# Fitting an antibody to a loop of ribonuclease P protein

How does an antibody grip a loop rich in proline, alanine and glycine? Such residues offer only small nonpolar surfaces and backbone groups, and here they have charged neighbours. This is the problem posed by a site on the protein component of ribonuclease P from Synechococcus sp.

Target sequence: MLPAPYRLRDRRAFQALYQAGQRRSGAGLILLFQPMPAGCEGIPSQVGLVIGKKVSKSAVKRNRLRRRLREILRPLCPNLKPGYRLLLISKPNLLTYKWPELQAEVHRLLQKADLLVSPSPDPEPS

Starting antibody Fv: VH: QVQLVQSGAEVKKPGASVKVSCKASGYTFTSSAIHWVRQAPGQGLEWMGYIDTRRGTPKYAQNFQDRVTMTRDTSISTAYMELSRLRSDDTAVYYCARLELIDSDEIRIYWGQGTTVTVSS VL: DIVMSQSPSSLSASVGDRVTITCKSSQSLFDSPNAEYALAWYQQKPGKSPKLLIYWASRLQSGVPDRFSGSGSGTDFTLTISSLQPEDFATYYCQQLFGGHTFGQGTKLEIK

This is the structural model for those sequences.
């Protein structure tokens, strides 16, 4: 699982993304995203994953893909623009991606949406 | 329980700087931004800015942009606000606040107890 | 920054009265991605931190009595207290929740 600050778990957020989220499509993934409600722009962005049965009837295969996507996202989450809700939706062909292709697809889609920022340096201890 | 505990009262002379701390507990510090709000005696609330605690990136109110620095130390779950070139009209209570979004449909705000800063000649 | 104008600056009222406080913004506060108005109302008593009453113009914060309500759209917003209680005598602030997060100047509600 993604760390708690980065995990999108709320059903209403999923519904809002499906209804009114901005969309970017890639070869193996669809990205939906929208800003969090007003007042929330400093809150770390949250990411959800959707891997439906159309991708695979096997829960084992879906869970493996979910784990791979989470491991790709884990180092990227600190570099997401704050104040957004994101949903990554797998297309069926994503199952056939090798690791480098999967990484590239996720990274490219987040860049295409302008959701990645350079890491900020931590302040020095006082 | 979510708590924001601020540093103690300060007395400063004009031209000096003050750095107020805000120590967070009872939640994951990097899960939300920390806002800073001040209130001069007998006056209204004035938003000063916030810091994105994960990235350390601040956003400042236009009126404070040239004098305020907001930082944080994630290892001790503490946010800081430093105001430089103090004037007598910077005498105020300074609050830190955490804003949380719950279930994508509820805002909660947790306030520090406030820090009184007195600037006197 | 978005300018927030509250009226009145002060108000005298009796327990049981209906009170209305207004807030105007210099531009629309409609948050179109979320279909909400970016406005909050706070109560503050002397020596205390502010307390959130209303967010997104009309959403009542958990634990706030239902005699408080918020309304409005665009640039014009209203806080209503339907039947004042002794504990409601305080100063009330609106705040825009877009960038800048500016407050109105406050409305002091006093016992008549």
């Amino acid at each position: 699982m993604l760390p708690a600050p980065y995990r999108l778990r709320d059903r209403r957020a999923f519904q809002a993304l499906y209804q009114a989220g901005q969309r970017r499509s890639g070869a193996g993934l669809i990205l939906l995203f929208q800003p969090m409600p007003a007042g929330c722009e400093g809150i770390p962005s949250q990411v959800g994953l959707v891997i439906g049965k159309k991708v695979s009837k096997s829960a084992v295969k879906r869970n493996r893909l979910r784990r791979r996507l989470r491991e790709i996202l884990r180092p990227l989450c600190p570099n997401l623009k704050p104040g957004y809700r994101l949903l990554l939706i797998s297309k069926p062909n994503l199952l056939t991606y090798k690791w480098p292709e999967l990484q590239a697809e996720v990274h490219r889609l987040l860049q295409k949406a302008d959701l990645l920022v350079s890491p900020s340096p931590d302040p020095e201890p006082s | 329980q979510v708590q924001l505990v601020q540093s103690g009262a300060e007395v400063k002379k004009p031209g000096a700087s003050v750095k107020v701390s805000c120590k967070a507990s009872g939640y994951t510090f990097t899960s939300s931004a920390i806002h800073w709000v001040r209130q001069a005696p007998g006056q209204g609330l004035e938003w000063m800015g916030y810091i994105d605690t994960r990235r350390g990136t601040p956003k400042y109110a236009q009126n404070f942009q040239d004098r305020v620095t907001m930082t944080r130390d994630t290892s001790i779950s503490t946010a800081y606000m430093e105001l430089s070139r103090l004037r007598s009209d910077d005498t105020a209570v300074y609050y830190c606040a955490r804003l949380e979004l719950i279930d994508s449909d509820e805002i909660r705000i947790y306030w520090g107890q406030g820090t009184t800063v007195t600037v006197s000649s | 920054d978005i300018v927030m104008s509250q009226s009145p600056s002060s108000l005298s009222a009796s327990v049981g009265d209906r009170v209305t406080i207004t807030c105007k913004s210099s531009q629309s506060l409609f948050d179109s991605p979320n279909a909400e108005y970016a406005l909050a109302w706070y109560q503050q008593k002397p020596g205390k931190s502010p307390k959130l009453l209303i967010y997104w113009a009309s959403r009542l914060q958990s634990g706030v009595p239902d005699r408080f309500s918020g309304s409005g759209s665009g640039t014009d917003f209203t806080l209503t207290i339907s039947s004042l209680q002794p504990e409601d005598f305080a100063t009330y602030y609106c705040q825009q929740l877009f960038g800048g997060h500016t407050f109105g100047q406050g409305t002091k509600l006093e016992i008549k």

All structures and binding effects described here are computed, and none has been tested by experiment. H: and L: mark the antibody's heavy and light chains, while target residues have no prefix. Numbering is sequential along each chain. Each mutant is compared with the template, the best design so far.

## CDR-H2 and the light-chain loops

Mutating H:arginine 54 to methionine and H:isoleucine 107 to asparagine is predicted to impair binding severely. In the template, H:Arg54 hydrogen-bonds to Tyr6 and rests against it and Pro78, while H:Ile107 grazes Ala38. Methionine cannot keep that bond, but the mutant has no reliable model, and either mutation could be responsible.

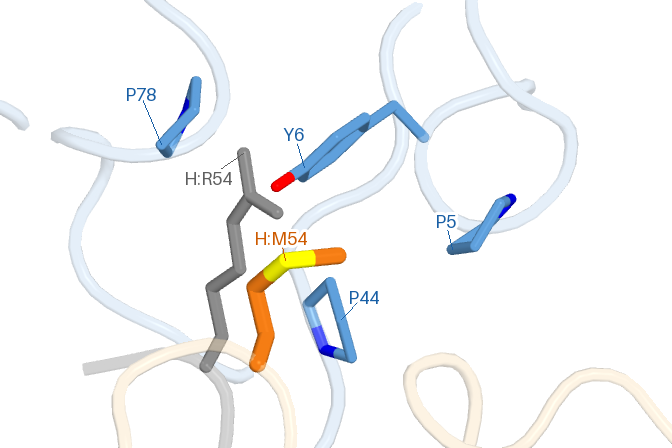
H:arginine 54 (gray) to methionine (orange), with the target's Pro5, Tyr6, Pro44 and Pro78 in blue. These views use one predicted model apiece and draw its polar contacts as dashes; only those that persist from model to model count as bonds in the text.

Pairing H:threonine 30 to serine with L:asparagine 34 to leucine is also predicted to impair binding greatly. H:Thr30 only brushes Pro44, whereas L:Asn34 hydrogen-bonds to Arg85 and the backbone of Pro35 and Met36. Losing the amide seems the likelier cause, although the mutant's placement is uncertain.

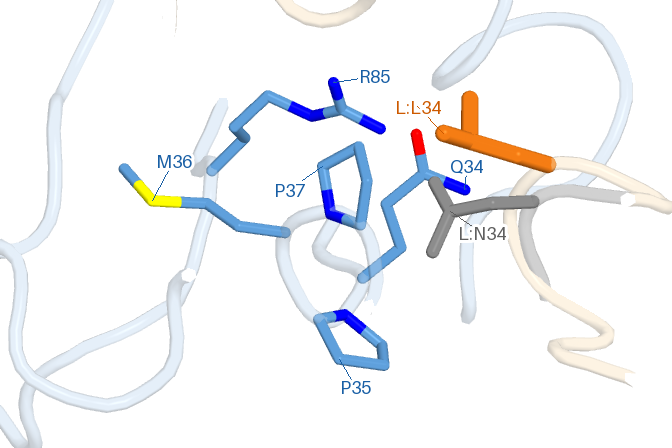
L:asparagine 34 to leucine, overlaid on the template's pose, near Pro35, Met36, Pro37 and Arg85.

With H:arginine 54 to tyrosine and L:asparagine 34 to isoleucine, the prediction is impaired binding. Both mutations replace side chains that hydrogen-bond to the target, and no dependable structure shows what their replacements do.

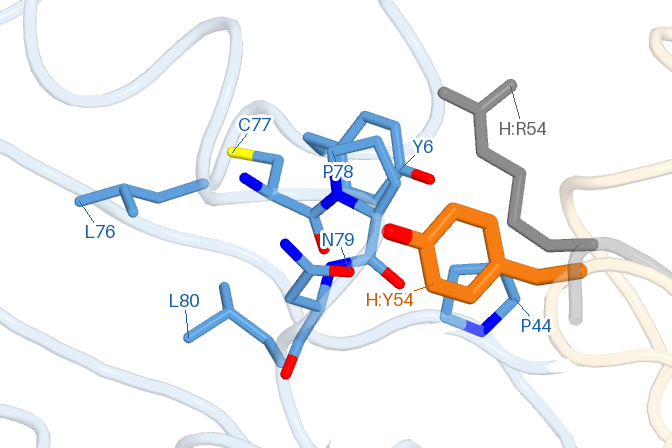
H:arginine 54 to tyrosine, overlaid on the template's pose, near Tyr6, Pro44 and Pro78.

On its own, L:leucine 97 to tryptophan is predicted to impair binding sharply. The leucine lies against Ala38, and its backbone hydrogen-bonds to that of Gly39. The mutant cannot be placed confidently, but so close an approach probably leaves little room for an indole.

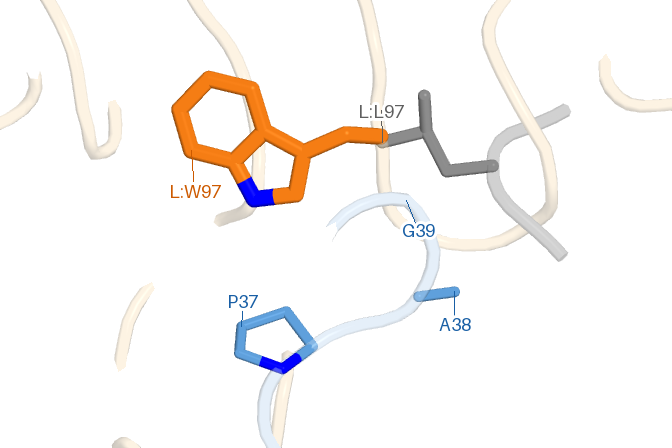
L:leucine 97 to tryptophan beside Pro37, Ala38 and Gly39.

Changing H:arginine 55 to histidine is predicted to improve binding. Histidine keeps the hydrogen bond to the Pro78 backbone and the contact with Val117. The bond to Ser118 gives way to one from the histidine's backbone to Ser120. Elsewhere, H:Leu101 reaches Ile43, while some packing against Gly42 and Tyr6 disappears. A compact polar ring may fit this edge better than a long, flexible cation. This mutant becomes the template.

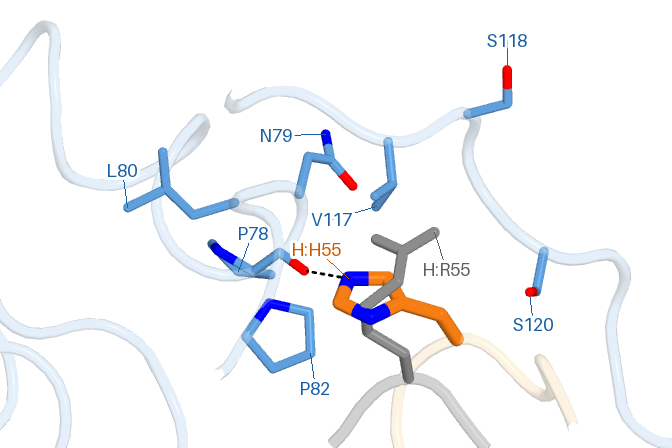
H:arginine 55 to histidine among Pro78, Val117, Ser118 and Ser120.

## The first CDR of each chain

Together, H:serine 31 to tyrosine and L:alanine 35 to lysine are predicted to improve binding. Serine merely skims Gly42, Ile43 and Pro44, whereas tyrosine settles against Pro5 and Pro44. Aromatic faces suit proline rings, and neither L:Ala35 nor L:Lys35 makes a steady contact here, so tyrosine is a plausible contributor, though its effect is not isolated. Both mutations are carried forward.

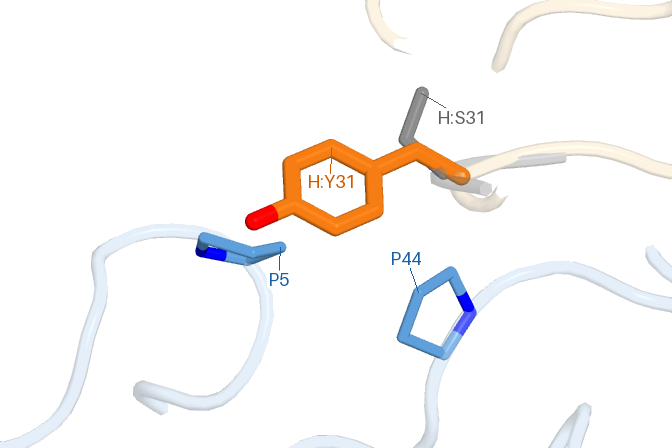
H:serine 31 to tyrosine beside Pro5 and Pro44.

For H:isoleucine 102 to serine with L:aspartate 31 to tyrosine, the prediction is improved binding. L:Asp31 hydrogen-bonds to the Ala38 backbone; the tyrosine bonds to the Met36 backbone instead and also covers Pro37 and Ala38. Neither H:Ile102 nor H:Ser102 touches the target steadily, but nearby contacts shift. H:Leu101 meets Pro37, H:Asp103 gains a salt bridge to Arg9, and H:Asp105 loses its bridge to Arg12 and approaches the like-charged Asp10. The gain could come from either chain, and both mutations join the template.

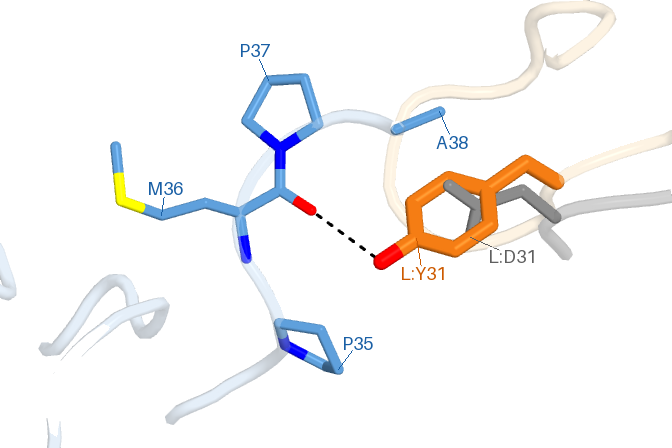
L:aspartate 31 to tyrosine along Pro35, Met36, Pro37 and Ala38.

Taken alone, L:asparagine 34 to isoleucine is predicted to impair binding. Both residues touch Pro37, but only asparagine hydrogen-bonds to the target backbone, at Ala38 in this template. A new contact between H:Leu99 and Cys40 does not compensate. A small polar side chain seems better suited here, though that single bond need not be the reason.

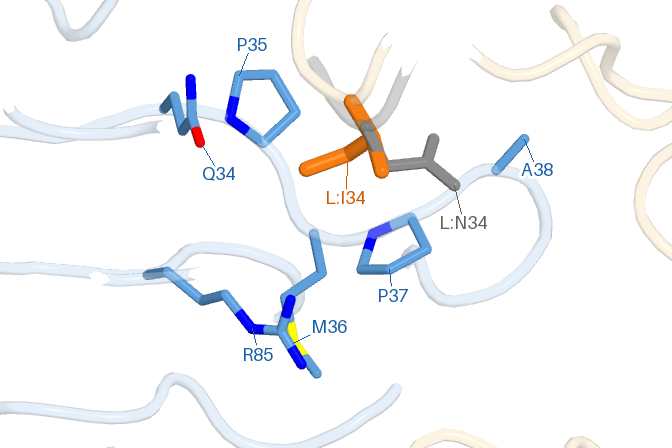
L:asparagine 34 to isoleucine near Met36, Pro37, Ala38 and Arg85.

## CDR-H3 and the surrounding loops

Combining H:aspartate 105 to tyrosine with L:proline 33 to phenylalanine is predicted to impair binding heavily. Although close to Asp10, H:Asp105 forms a salt bridge with Arg85, and L:Pro33 sits against Pro35. Lost charge or added bulk could explain the result, but the mutant's pose is unresolved.

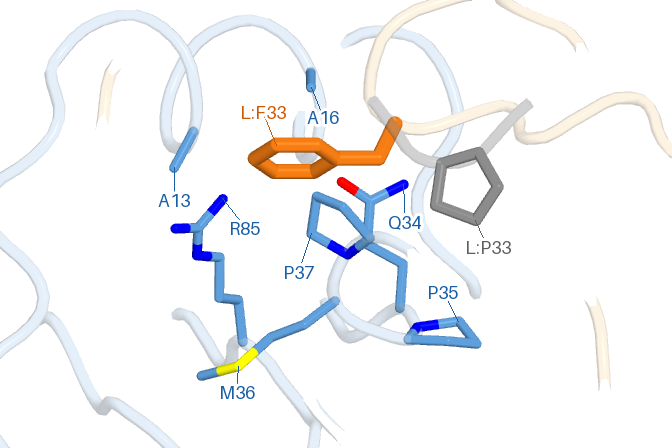
L:proline 33 to phenylalanine near Gln34, Pro35 and Arg85.

A mutant carrying H:tyrosine 31 to glutamine and H:arginine 54 to lysine is predicted to have impaired binding. The tyrosine now contacts Pro5 and Tyr6, and glutamine keeps only Pro5. Lysine meets Pro78 more fully than arginine does. This fits a role for the aromatic ring, without separating the two mutations.

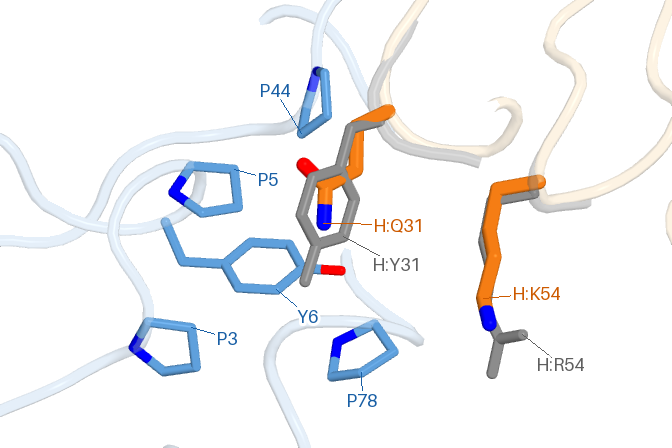
H:tyrosine 31 to glutamine and H:arginine 54 to lysine, with Pro5, Tyr6, Pro44 and Pro78.

Mutating H:threonine 53 to isoleucine and H:isoleucine 107 to leucine leaves predicted binding about the same. Neither H:Thr53 nor H:Ile53 holds a steady contact, and H:Leu107 adds only a faint touch on Cys40 to that on Ala38. H:Arg54 gains packing against Pro78, while L:Asn34 loses its bond to Ala38 and H:Leu99 its contact with Ile43. The template stays.

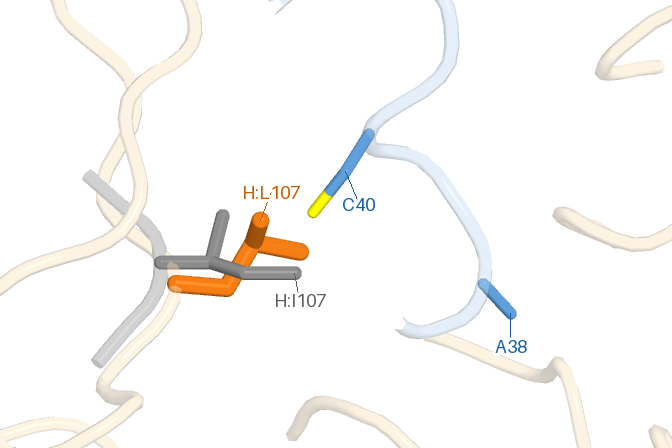
H:isoleucine 107 to leucine in the double mutant, beside Ala38 and Cys40.

L:leucine 97 to proline plus L:histidine 101 to tryptophan is predicted to impair binding drastically. In the template, L:Leu97 lies against Ala38 and Gly39, and L:His101 touches Gly39 and hydrogen-bonds to Glu41. No trustworthy pose emerges, but proline may distort the backbone and tryptophan may crowd the target loop.

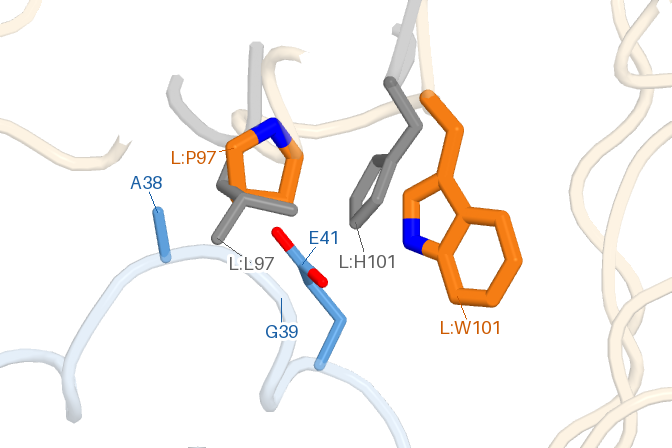
L:leucine 97 to proline and L:histidine 101 to tryptophan, with Ala38, Gly39 and Glu41.

Changing H:serine 32 to glycine has essentially no predicted effect on binding. Either residue just brushes Gly42 and Pro44, so the hydroxyl appears dispensable. The bond from L:Asn34 to Ala38 again disappears without evident cost, and the template is kept.

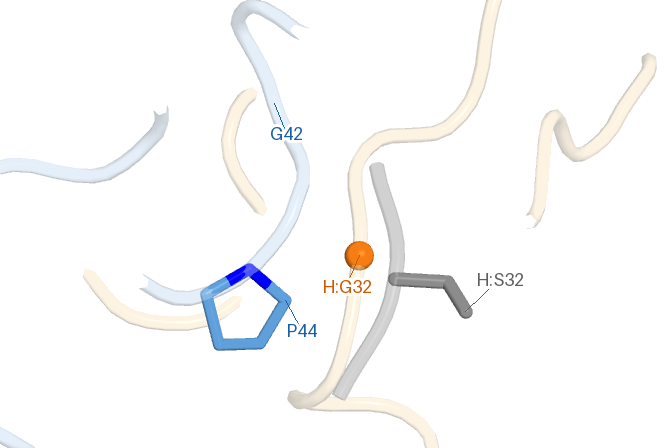
H:serine 32 to glycine beside Gly42 and Pro44.

By itself, H:isoleucine 107 to leucine is predicted to be roughly neutral for binding. Leucine grazes Ala38 and Cys40, apparently serving as well as its isomer, and is not adopted. L:Asn34 loses its bond here too, which suggests that this bond alone does not explain the preference for asparagine.

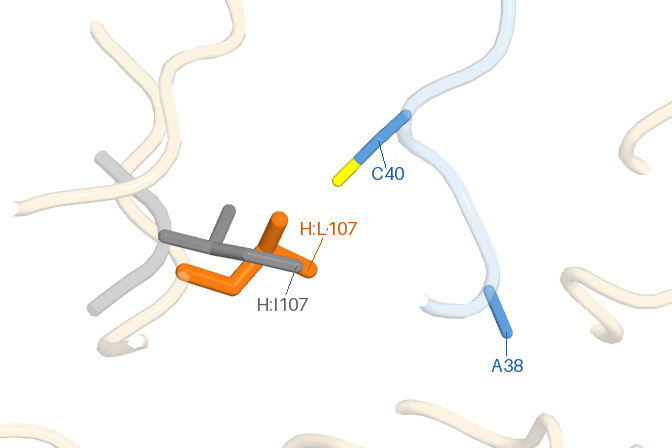
H:isoleucine 107 to leucine alone, beside Ala38 and Cys40.

The mutation H:serine 32 to lysine is predicted to impair binding strongly. Serine's light contact with Gly42 and Pro44 does not explain so large an effect, and the mutant lacks a reliable model. Since glycine is tolerated, the position may be too confined for a long, charged side chain.

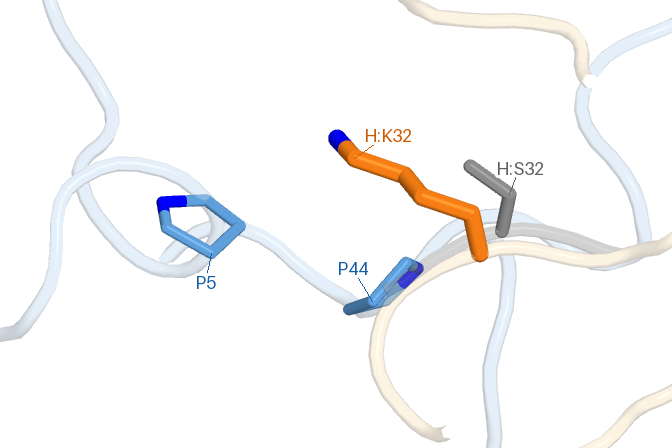
H:serine 32 to lysine near Pro5 and Pro44.

With H:aspartate 103 to tryptophan and H:aspartate 105 to histidine, predicted binding is severely impaired. The aspartates form salt bridges with Arg9 and Arg85, respectively. Exchanging both carboxylates for rings probably breaks those pairings, though the resulting arrangement is uncertain.

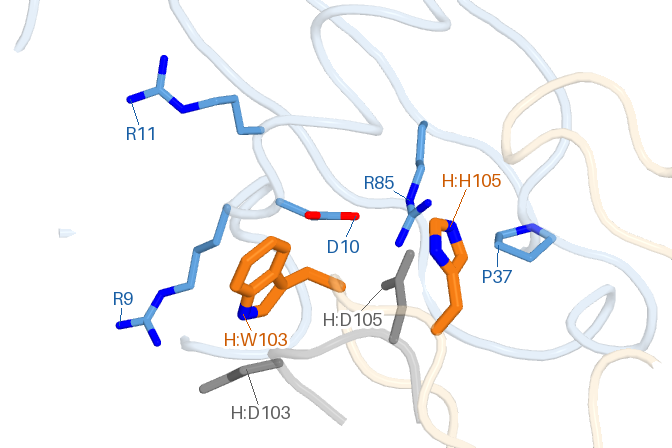
H:aspartate 103 to tryptophan and H:aspartate 105 to histidine, overlaid on the template's pose, near Arg9, Asp10 and Arg85.

## The whole interface

The best design carries H:serine 31 to tyrosine, H:arginine 55 to histidine, H:isoleucine 102 to serine, L:aspartate 31 to tyrosine and L:alanine 35 to lysine. Together they are predicted to improve binding greatly over the start. In its confidently modelled interface, L:Lys35 also hydrogen-bonds to Gln19.

Final antibody Fv: VH: QVQLVQSGAEVKKPGASVKVSCKASGYTFTYSAIHWVRQAPGQGLEWMGYIDTRHGTPKYAQNFQDRVTMTRDTSISTAYMELSRLRSDDTAVYYCARLELSDSDEIRIYWGQGTTVTVSS VL: DIVMSQSPSSLSASVGDRVTITCKSSQSLFYSPNKEYALAWYQQKPGKSPKLLIYWASRLQSGVPDRFSGSGSGTDFTLTISSLQPEDFATYYCQQLFGGHTFGQGTKLEIK

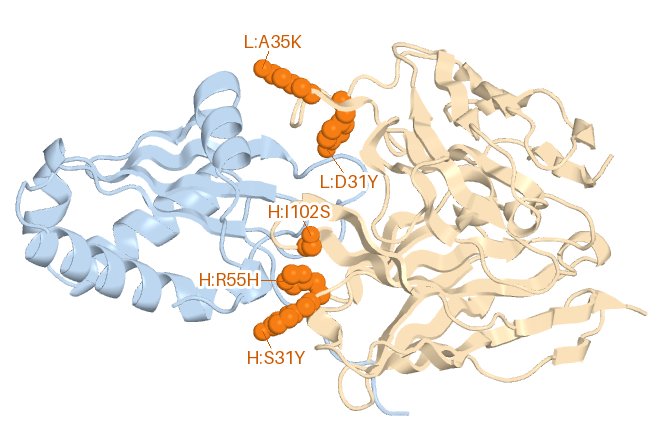
The final complex, with the target pale blue, the antibody pale orange and side chains that differ from the start as orange spheres.

The predictions favor a close fit around the target segment from Pro35 to Pro44, combining nonpolar packing with hydrogen bonds to its backbone. L:Tyr31, L:Trp56 and the small, polar L:Asn34 supply both, while L:Leu97 and H:Leu101 add aliphatic surface and L:His101 pairs with Glu41. Around this core, they favor a compact polar ring at H:His55 and, on evidence from paired mutations only, aromatic rings at H:Tyr31 and L:Tyr31 and carboxylates at H:Asp103 and H:Asp105 facing the target's arginines. They argue against hydrophobic replacements for L:Asn34, a bulky ring in place of L:Leu97 and a long, charged side chain in place of H:Ser32.